The surface covered by this binder centres on a long helix of the target and the exposed edge of a neighbouring β-strand. The target is a zinc ribbon domain-containing protein from Marvinbryantia, possibly just one domain of it, and the binder is an 86-residue minibinder.

Target sequence: MIVCPYCGLTLRPRKRQDGFMYCPTGRMRRDSPCSEVRIRKDVAEQTLVELVRTQAQLLVKAEQMLKEKKSKPKKSRDVGSMRAEIRRLELSAAAAELEVQELVEDDSQRKYGEVFGIKEYLHLERFDKTVMASLIESAKVMGEDRLEVTWKHQDVYEKILGEMQG

Starting binder: NEEIERLRPPQLELVEELENKDTSPEEREELYDLLIEVTILLFSEAKKSGNEDVEPFLVVPLPTSDGDFYIRIIMKGNKFTIYIIR

Predicted complex (target, then binder):
């Protein structure tokens, strides 16, 4: 899934294990652009980790901004008065919260079915090949310092943006 | 696209500060949260106007054994460009 942009083959380390991954074609055809394709393994893998985590962060923040828009604060109150109001609402909403949460969760799962998995990775810290393969179609190594990543599921952000505008 | 043009200067300023190695970790966290919010607003405005030329981007630290890298993520459709910067 971390691939050469010219031949499409997966990058692999060489026997000397210098920490880099190389295009296999580049070893066989040194006059090919493939011969210049390499990237540090740790850099490429951590970049994909950070990429996935940033997308989870965007989704969570967009949902937070949507909730704030729907609730629309009317006026500011004293902090003490607001806490007493919130505590009273929490105690009185126990049964109603169960019904509302079921409706919200069902609607959220339906609207965000394709992005449901990405929120699980809000705290992702380590590269996991299975996780990355489930989200990313390919990561093309355009240079030692540049990747072009194609996602498997294109409509993730259109669903988020639709919620922001709805 | 007046709203996009209004959001772009704050976006660029946030990115510049996040790329500054002198920025403290506490400042980075605050700046990053703001950049996330601006990015969502830019996506919203791009969709409303049908303007696909708007390319919101993020800047985040890249934790490696060196600890000196960061990445710039340029987000467009389902195909992202990522620059890895020392």
């Amino acid at each position: 899934m971390i691939v050469c942009p010219y031949c499409g083959l997966t990058l692999r380390p060489r026997k000397r294990q210098d920490g880099f991954m190389y295009c296999p074609t580049g070893r066989m055809r040194r006059d090919s652009p493939c011969s210049e394709v390499r990237i540090r393994k740790d850099v490429a893998e951590q970049t994909l980790v950070e990429l996935v985590r940033t997308q989870a962060q965007l989704l969570v923040k967009a949902e937070q901004m949507l909730k704030e828009k729907k609730s629309k604060p009317k006026k500011s109150r004293d902090v003490g008065s607001m806490r007493a109001e919130i505590r009273r609402l929490e105690l009185s909403a126990a049964a109603a919260e169960l019904e509302v949460q079921e409706l919200v969760e069902d609607d959220s799962q339906r609207k965000y079915g394709e992005v449901f998995g990405i929120k699980e990775y809000l705290h992702l810290e380590r590269f996991d090949k299975t996780v990355m393969a489930s989200l990313i179609e390919s990561a093309k190594v355009m240079g030692e310092d540049r990747l072009e990543v194609t996602w498997k599921h294109q409509d993730v952000y259109e669903k988020i943006l639709g919620e922001m505008q709805g | 696209n007046e709203e996009i043009e209004r959001l772009r200067p704050p976006q660029l300023e946030l990115v510049e500060e996040l790329e500054n190695k002198d920025t403290s970790p506490e400042e980075r966290e605050e700046l990053y949260d703001l950049l996330i919010e601006v990015t969502i607003l830019l996506f919203s405005e791009a969709k409303k106007s049908g303007n696909e030329d708007v390319e919101p981007f993020l800047v985040v630290p890249l934790p490696t054994s060196d600890g000196d890298f960061y990445i710039r993520i340029i987000m467009k459709g389902n195909k992202f460009t990522i620059y890895i910067i020392r």

At the outset, the binder's second helix and its sheet lie against the target helix around Thr47, Leu51, Thr54, Leu58 and Met65. Its third strand pairs with the target's backbone from Asp145 to Val149. Each step makes one swap in the parent sequence, meaning the best design so far. Every structure and outcome here comes from a prediction model, with no binding measured.

## Step 1: Y32H

Y32H, in the binder's second helix, improves predicted binding. Tyrosine both hydrogen-bonds to the target's Gln57 and packs against it, while the smaller histidine keeps only the hydrogen bond. The pose shifts, and the binder's Ile82 leaves target Val149. These contacts do not explain the gain, but His32 joins the parent sequence.

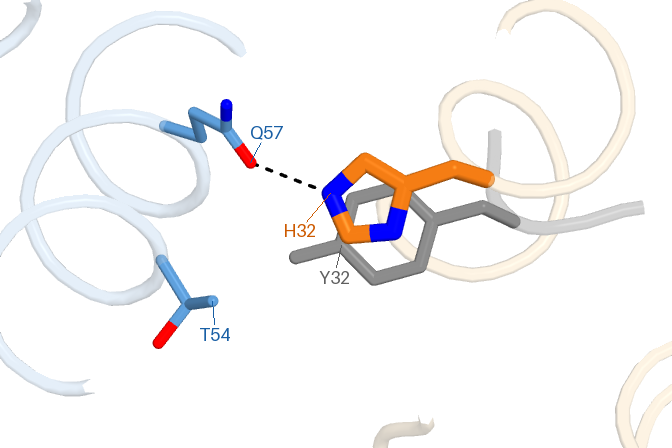
Y32H beside Thr54 and Gln57, with the old side chain gray, the new one orange and the target's residues blue. Throughout, dashed lines are the polar contacts of just the one model drawn; the text follows the consensus of the predictions, so the two can differ.

## Step 2: E37Y

With E37Y, the design is less likely to bind, by the model. Glutamate in the second helix rests on the target's Met65. Tyrosine keeps that contact and also reaches target Leu89, so the extra packing does not pay, perhaps because the ring is awkward to accommodate.

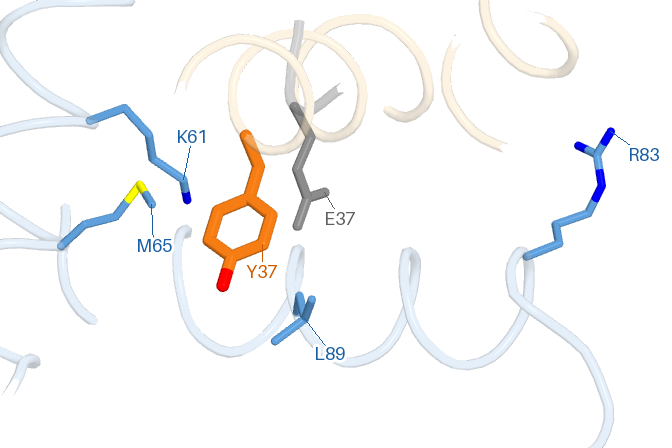
E37Y with target Lys61, Met65, Arg83 and Leu89.

## Step 3: E37Q

E37Q leaves predicted binding about the same. Glutamine, close to glutamate in shape but uncharged, keeps target Met65 and adds packing on target Lys61. Alongside the tyrosine result, this suggests that shape matters more here than charge. Glu37 stays.

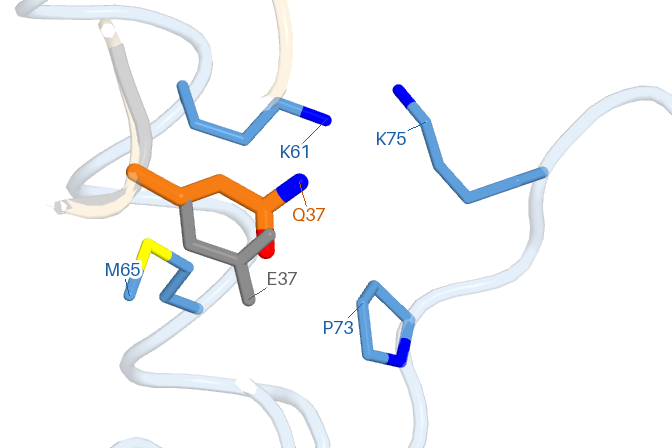
E37Q, the old binder laid onto the new pose, with target Lys61, Met65, Pro73 and Lys75.

## Step 4: I71V

Predicted binding is reduced by I71V, in the second strand. Isoleucine packs on the target's Thr47, which the shorter valine hardly reaches. The binder's Val60 and Ile73 also lose target Thr54, so the sheet probably sits less snugly on the helix, despite new contacts elsewhere.

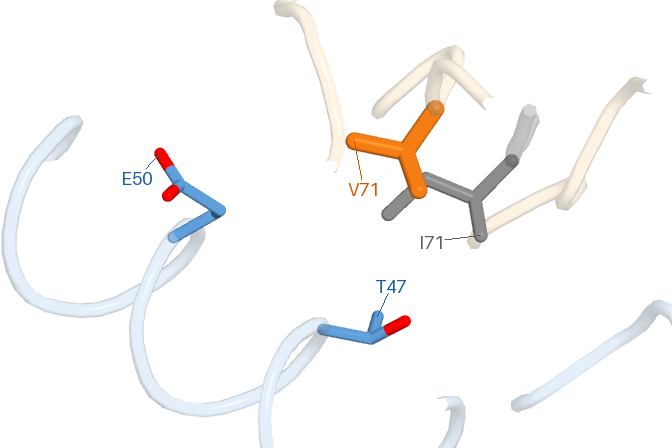
I71V with target Thr47 and Glu50.

## Step 5: L62M

The loop swap L62M lowers predicted binding. Methionine retains leucine's contacts with target Gln46 and Thr47 and adds Glu50. However, the binder's neighbouring Pro63 loses target Gln46, and its Glu37 ends up near the like-charged target Glu90. Branched leucine may seat this loop better than a flexible chain.

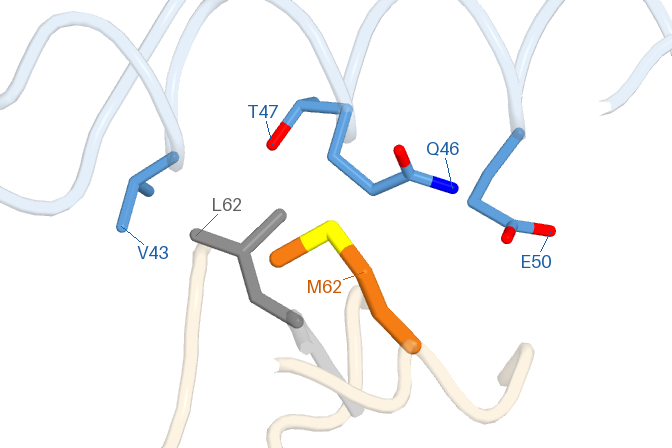
L62M with target Val43, Gln46, Thr47 and Glu50.

## Step 6: I36V

I36V makes no real difference to predicted binding. In the second helix, isoleucine touches target Gln57, Leu58 and Lys61, and valine gives up only Gln57. That contact appears dispensable, though the parent sequence keeps Ile36.

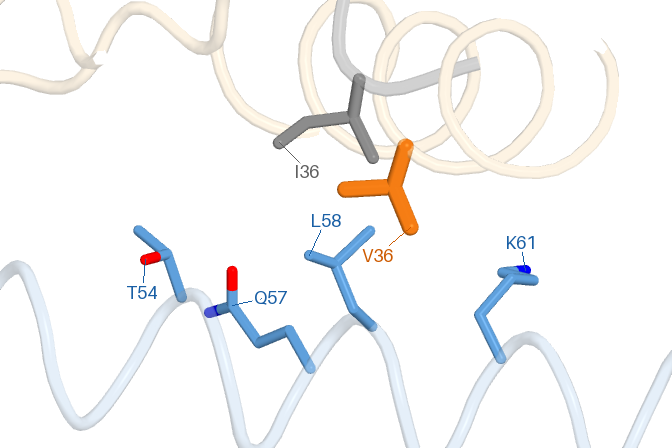
I36V with target Thr54, Gln57, Leu58 and Lys61.

## Step 7: L62H

L62H makes binding less likely, by the model. Histidine holds target Gln46 but trades Thr47 for Glu50, and the binder's His32 loses its hydrogen bond to target Gln57. As with methionine, binder Pro63 comes away from target Gln46, again suggesting that leucine positions the loop.

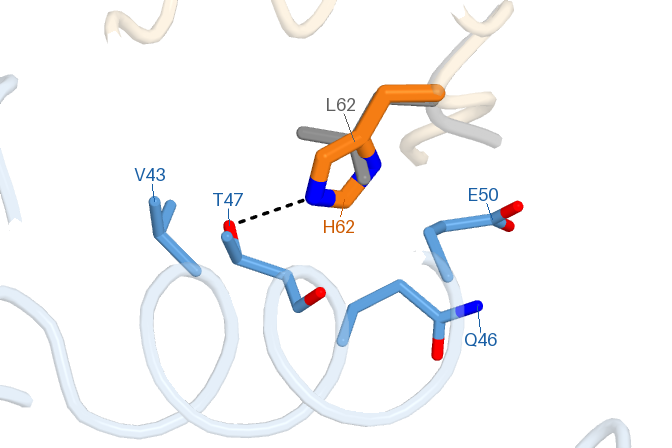
L62H, the old binder laid onto the new pose, with target Val43, Gln46, Thr47 and Glu50.

## Step 8: P61V

P61V, in the first strand, reduces predicted binding. Both proline and valine only graze the target's Glu50, but the binder's neighbours move: Val60, Leu62 and Pro63 lose target Thr54, Thr47 and Gln46, respectively, while Val60 and Leu62 pick up Glu50. Proline's rigid backbone probably keeps this stretch aligned.

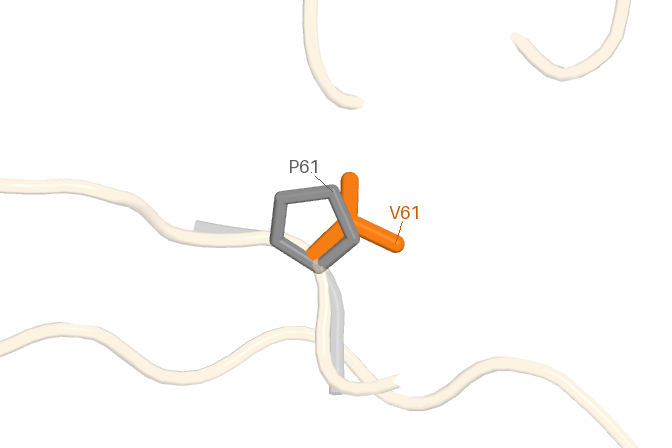
P61V, with no target residue close enough to be drawn.

## Step 9: K47L

Predicted binding falls with K47L, in the second helix. Lysine hydrogen-bonds to the backbone of target Glu158. Leucine packs on target Glu158 and Leu161 instead, but its side chain cannot donate a hydrogen bond, which may be the cost.

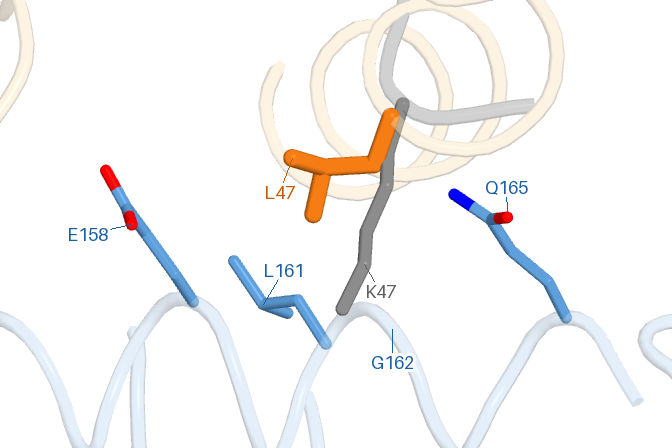
K47L with target Glu158, Leu161, Gly162 and Gln165.

## Step 10: N78L

After N78L, the model rates the design less likely to bind. Asparagine, in the loop before the third strand, hydrogen-bonds to the backbone of target Trp151 through both its side chain and its main chain. Leucine loses these bonds and keeps only the packing on target Gln154, plausibly fraying the end of the strand pairing.

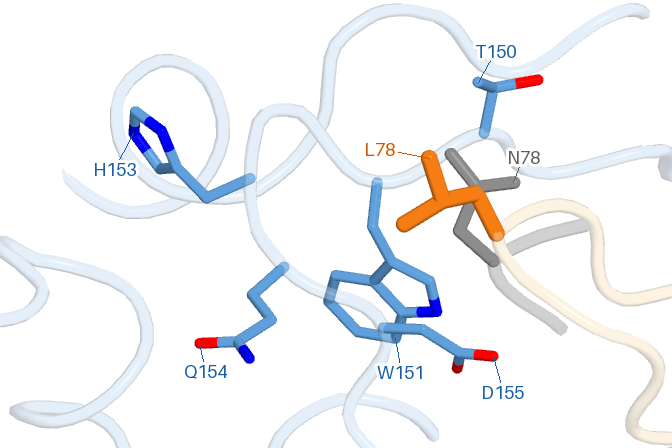
N78L with target Thr150, Trp151, His153, Gln154 and Asp155.

## Step 11: L34F

L34F reduces predicted binding. This second-helix leucine has no consistent target contact, whereas phenylalanine reaches target Met82. Meanwhile, the binder's Thr39 loses target Leu58, so the ring may gain its contact by disturbing the fit nearby.

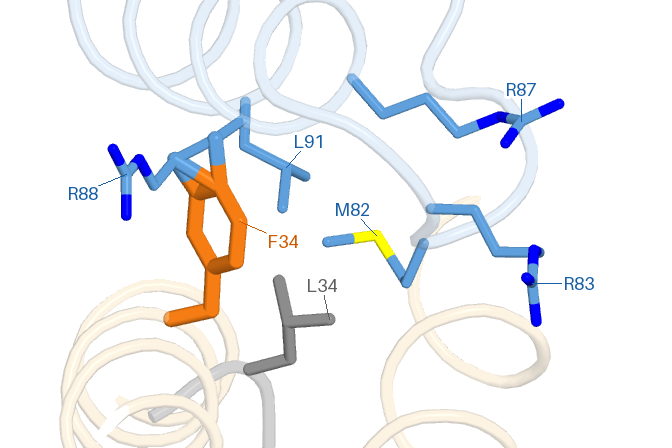
L34F with target Met82, Arg83, Arg87, Arg88 and Leu91.

## Step 12: L34H

With L34H, predicted binding drops. Neither leucine nor histidine touches the target consistently, so the contacts offer no explanation. Leucine may simply suit the binder's helix better than either ring tried here.

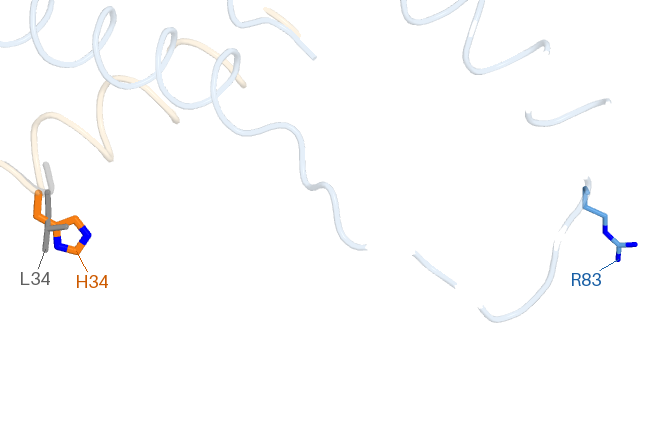
L34H with target Arg83.

## Step 13: F80L

F80L leaves the design much less likely to bind, by the model. From the third strand, phenylalanine packs on target Leu51, Gln55 and Trp151. Leucine keeps the backbone pairing with target Val149 but misses Gln55. Binder Asn78 also loses its side-chain bond to target Trp151, and binder Ile82 loses target Leu51. The broad ring seems to fill the space between the target's helix and strand, steadying its neighbours.

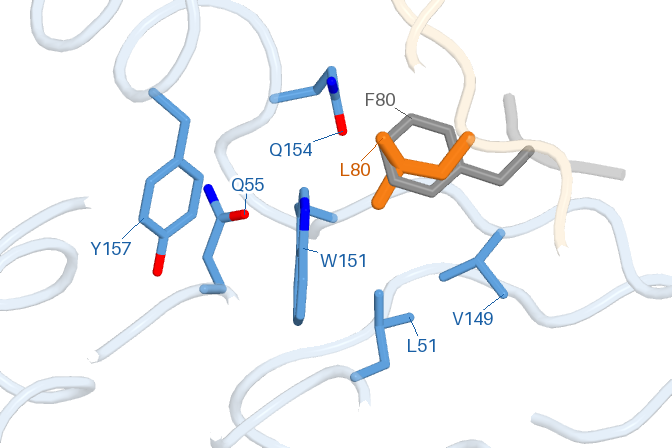
F80L with target Leu51, Gln55, Val149, Trp151, Gln154 and Tyr157.

## Step 14: I73Y

The second-strand swap I73Y reduces predicted binding. Tyrosine preserves isoleucine's packing on target Leu51 and Thr54 and adds a hydrogen bond to Gln55. Yet the binder's Thr39, Pro63 and Thr81 lose target Leu58, Gln46 and Arg146, respectively, as though the bulkier ring props the interface open.

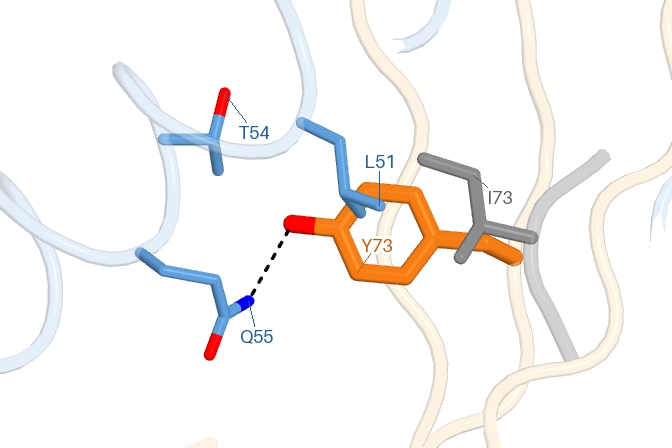
I73Y with target Leu51, Thr54 and Gln55.

## Step 15: K47W

Predicted binding is sharply reduced by K47W. Tryptophan spreads over target Glu158, Leu161 and Gln165, but lysine's hydrogen bond to the target backbone disappears, as it does with leucine. Both results suggest that hydrophobic packing is a poor substitute for a slender, charged donor here.

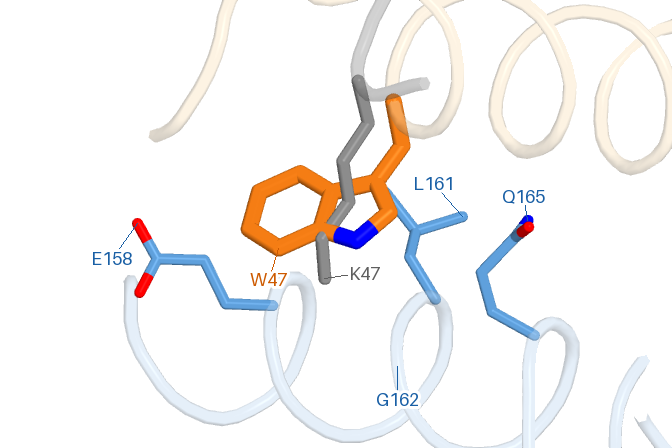
K47W with target Glu158, Leu161, Gly162 and Gln165.

## Step 16: K48L

K48L lowers the modelled likelihood of binding. This second-helix lysine lies against target Gln165, while leucine meets target Ala96, Glu97 and Val100. The binder's Glu37 also comes near target Glu90. That repulsion may contribute, as may removing a positive charge beside an acidic stretch of the target.

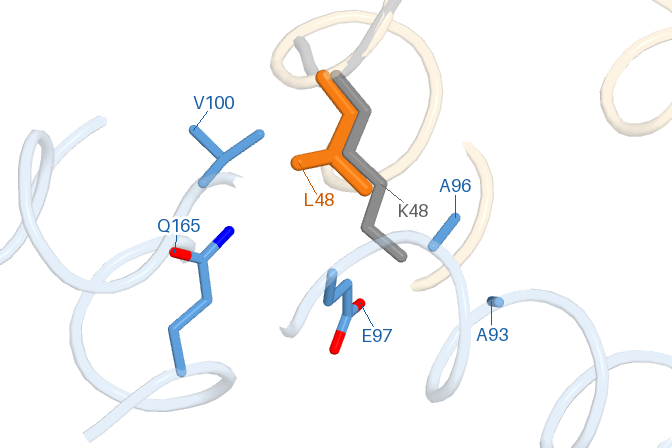
K48L, the old binder laid onto the new pose, with target Ala93, Ala96, Glu97, Val100 and Gln165.

## Step 17: V38A

With V38A, the design is more likely to bind, by the model. Valine in the second helix has no lasting target contact, but the smaller alanine packs on target Leu91. It may leave room for that target helix to settle closer, and alanine also favors helical structure. Ala38 joins His32 in the parent sequence.

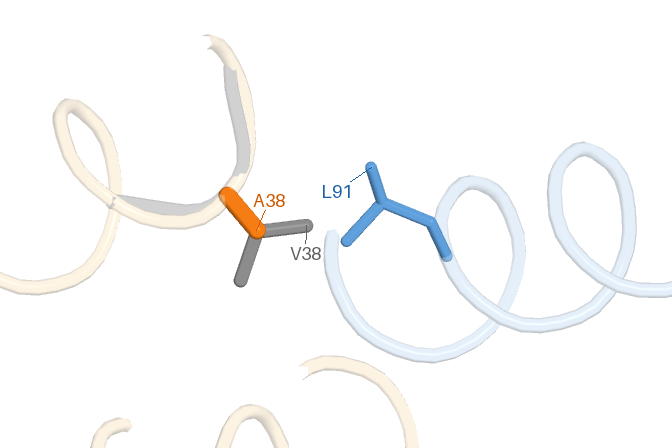
V38A, the old binder laid onto the new pose, with target Leu91.

## Step 18: P10L

P10L, in the first helix, greatly reduces predicted binding. Proline packs on target Leu91 and Ala94. With leucine the pose shifts, and the side chain meets target Met82, Glu85 and Ile86 instead. Compact proline probably permits a fit that leucine disrupts.

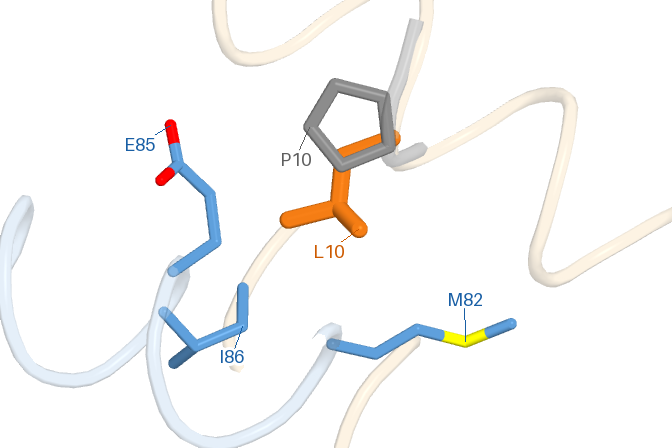
P10L with target Met82, Glu85 and Ile86.

## The resulting design

The best design carries Y32H and V38A. Its predicted binding is improved over the start, and its modelled interface is confident.

Final binder: NEEIERLRPPQLELVEELENKDTSPEEREELHDLLIEATILLFSEAKKSGNEDVEPFLVVPLPTSDGDFYIRIIMKGNKFTIYIIR

The binder's first and second helices now also hold the target from Gly80 to Glu102. Binder Glu13, Glu17 and Glu27 form salt bridges in the patch made by target Arg83 and Arg87, and binder Lys47 and Lys48 hydrogen-bond to the backbone of target Glu102 and Glu99, respectively.

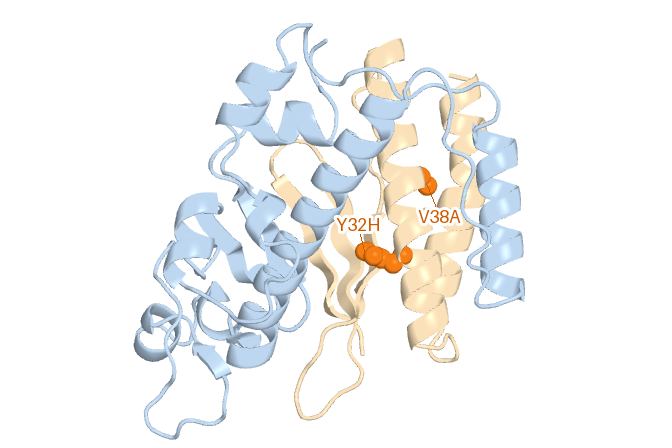
The final complex, target pale blue and binder pale orange, with side chains that differ from the start as orange spheres.

## What this target wants

The predictions favor a binder that pairs with the target's strand while fitting hydrophobic side chains closely against its long helix. On the binder, that means aromatic Phe80 by target Leu51 and Trp151, branched Leu62, Ile71 and Ile73 along the helix, and Pro61, probably for backbone shape. Asn78 and Lys47 are favored as hydrogen-bonding partners for the target's backbone, along with Lys48 and, facing target Gln57, His32.

Around target Leu91, the model prefers compact binder residues, Pro10 and Ala38. Binder position 36 tolerates valine, and 37 tolerates glutamine. The predictions argue against shrinking the side chains at 71 or 80, putting rings at 34, 37 or 73, and trading the polar residues at 47, 48 or 78 for hydrophobic ones, even when the swap brings new contacts.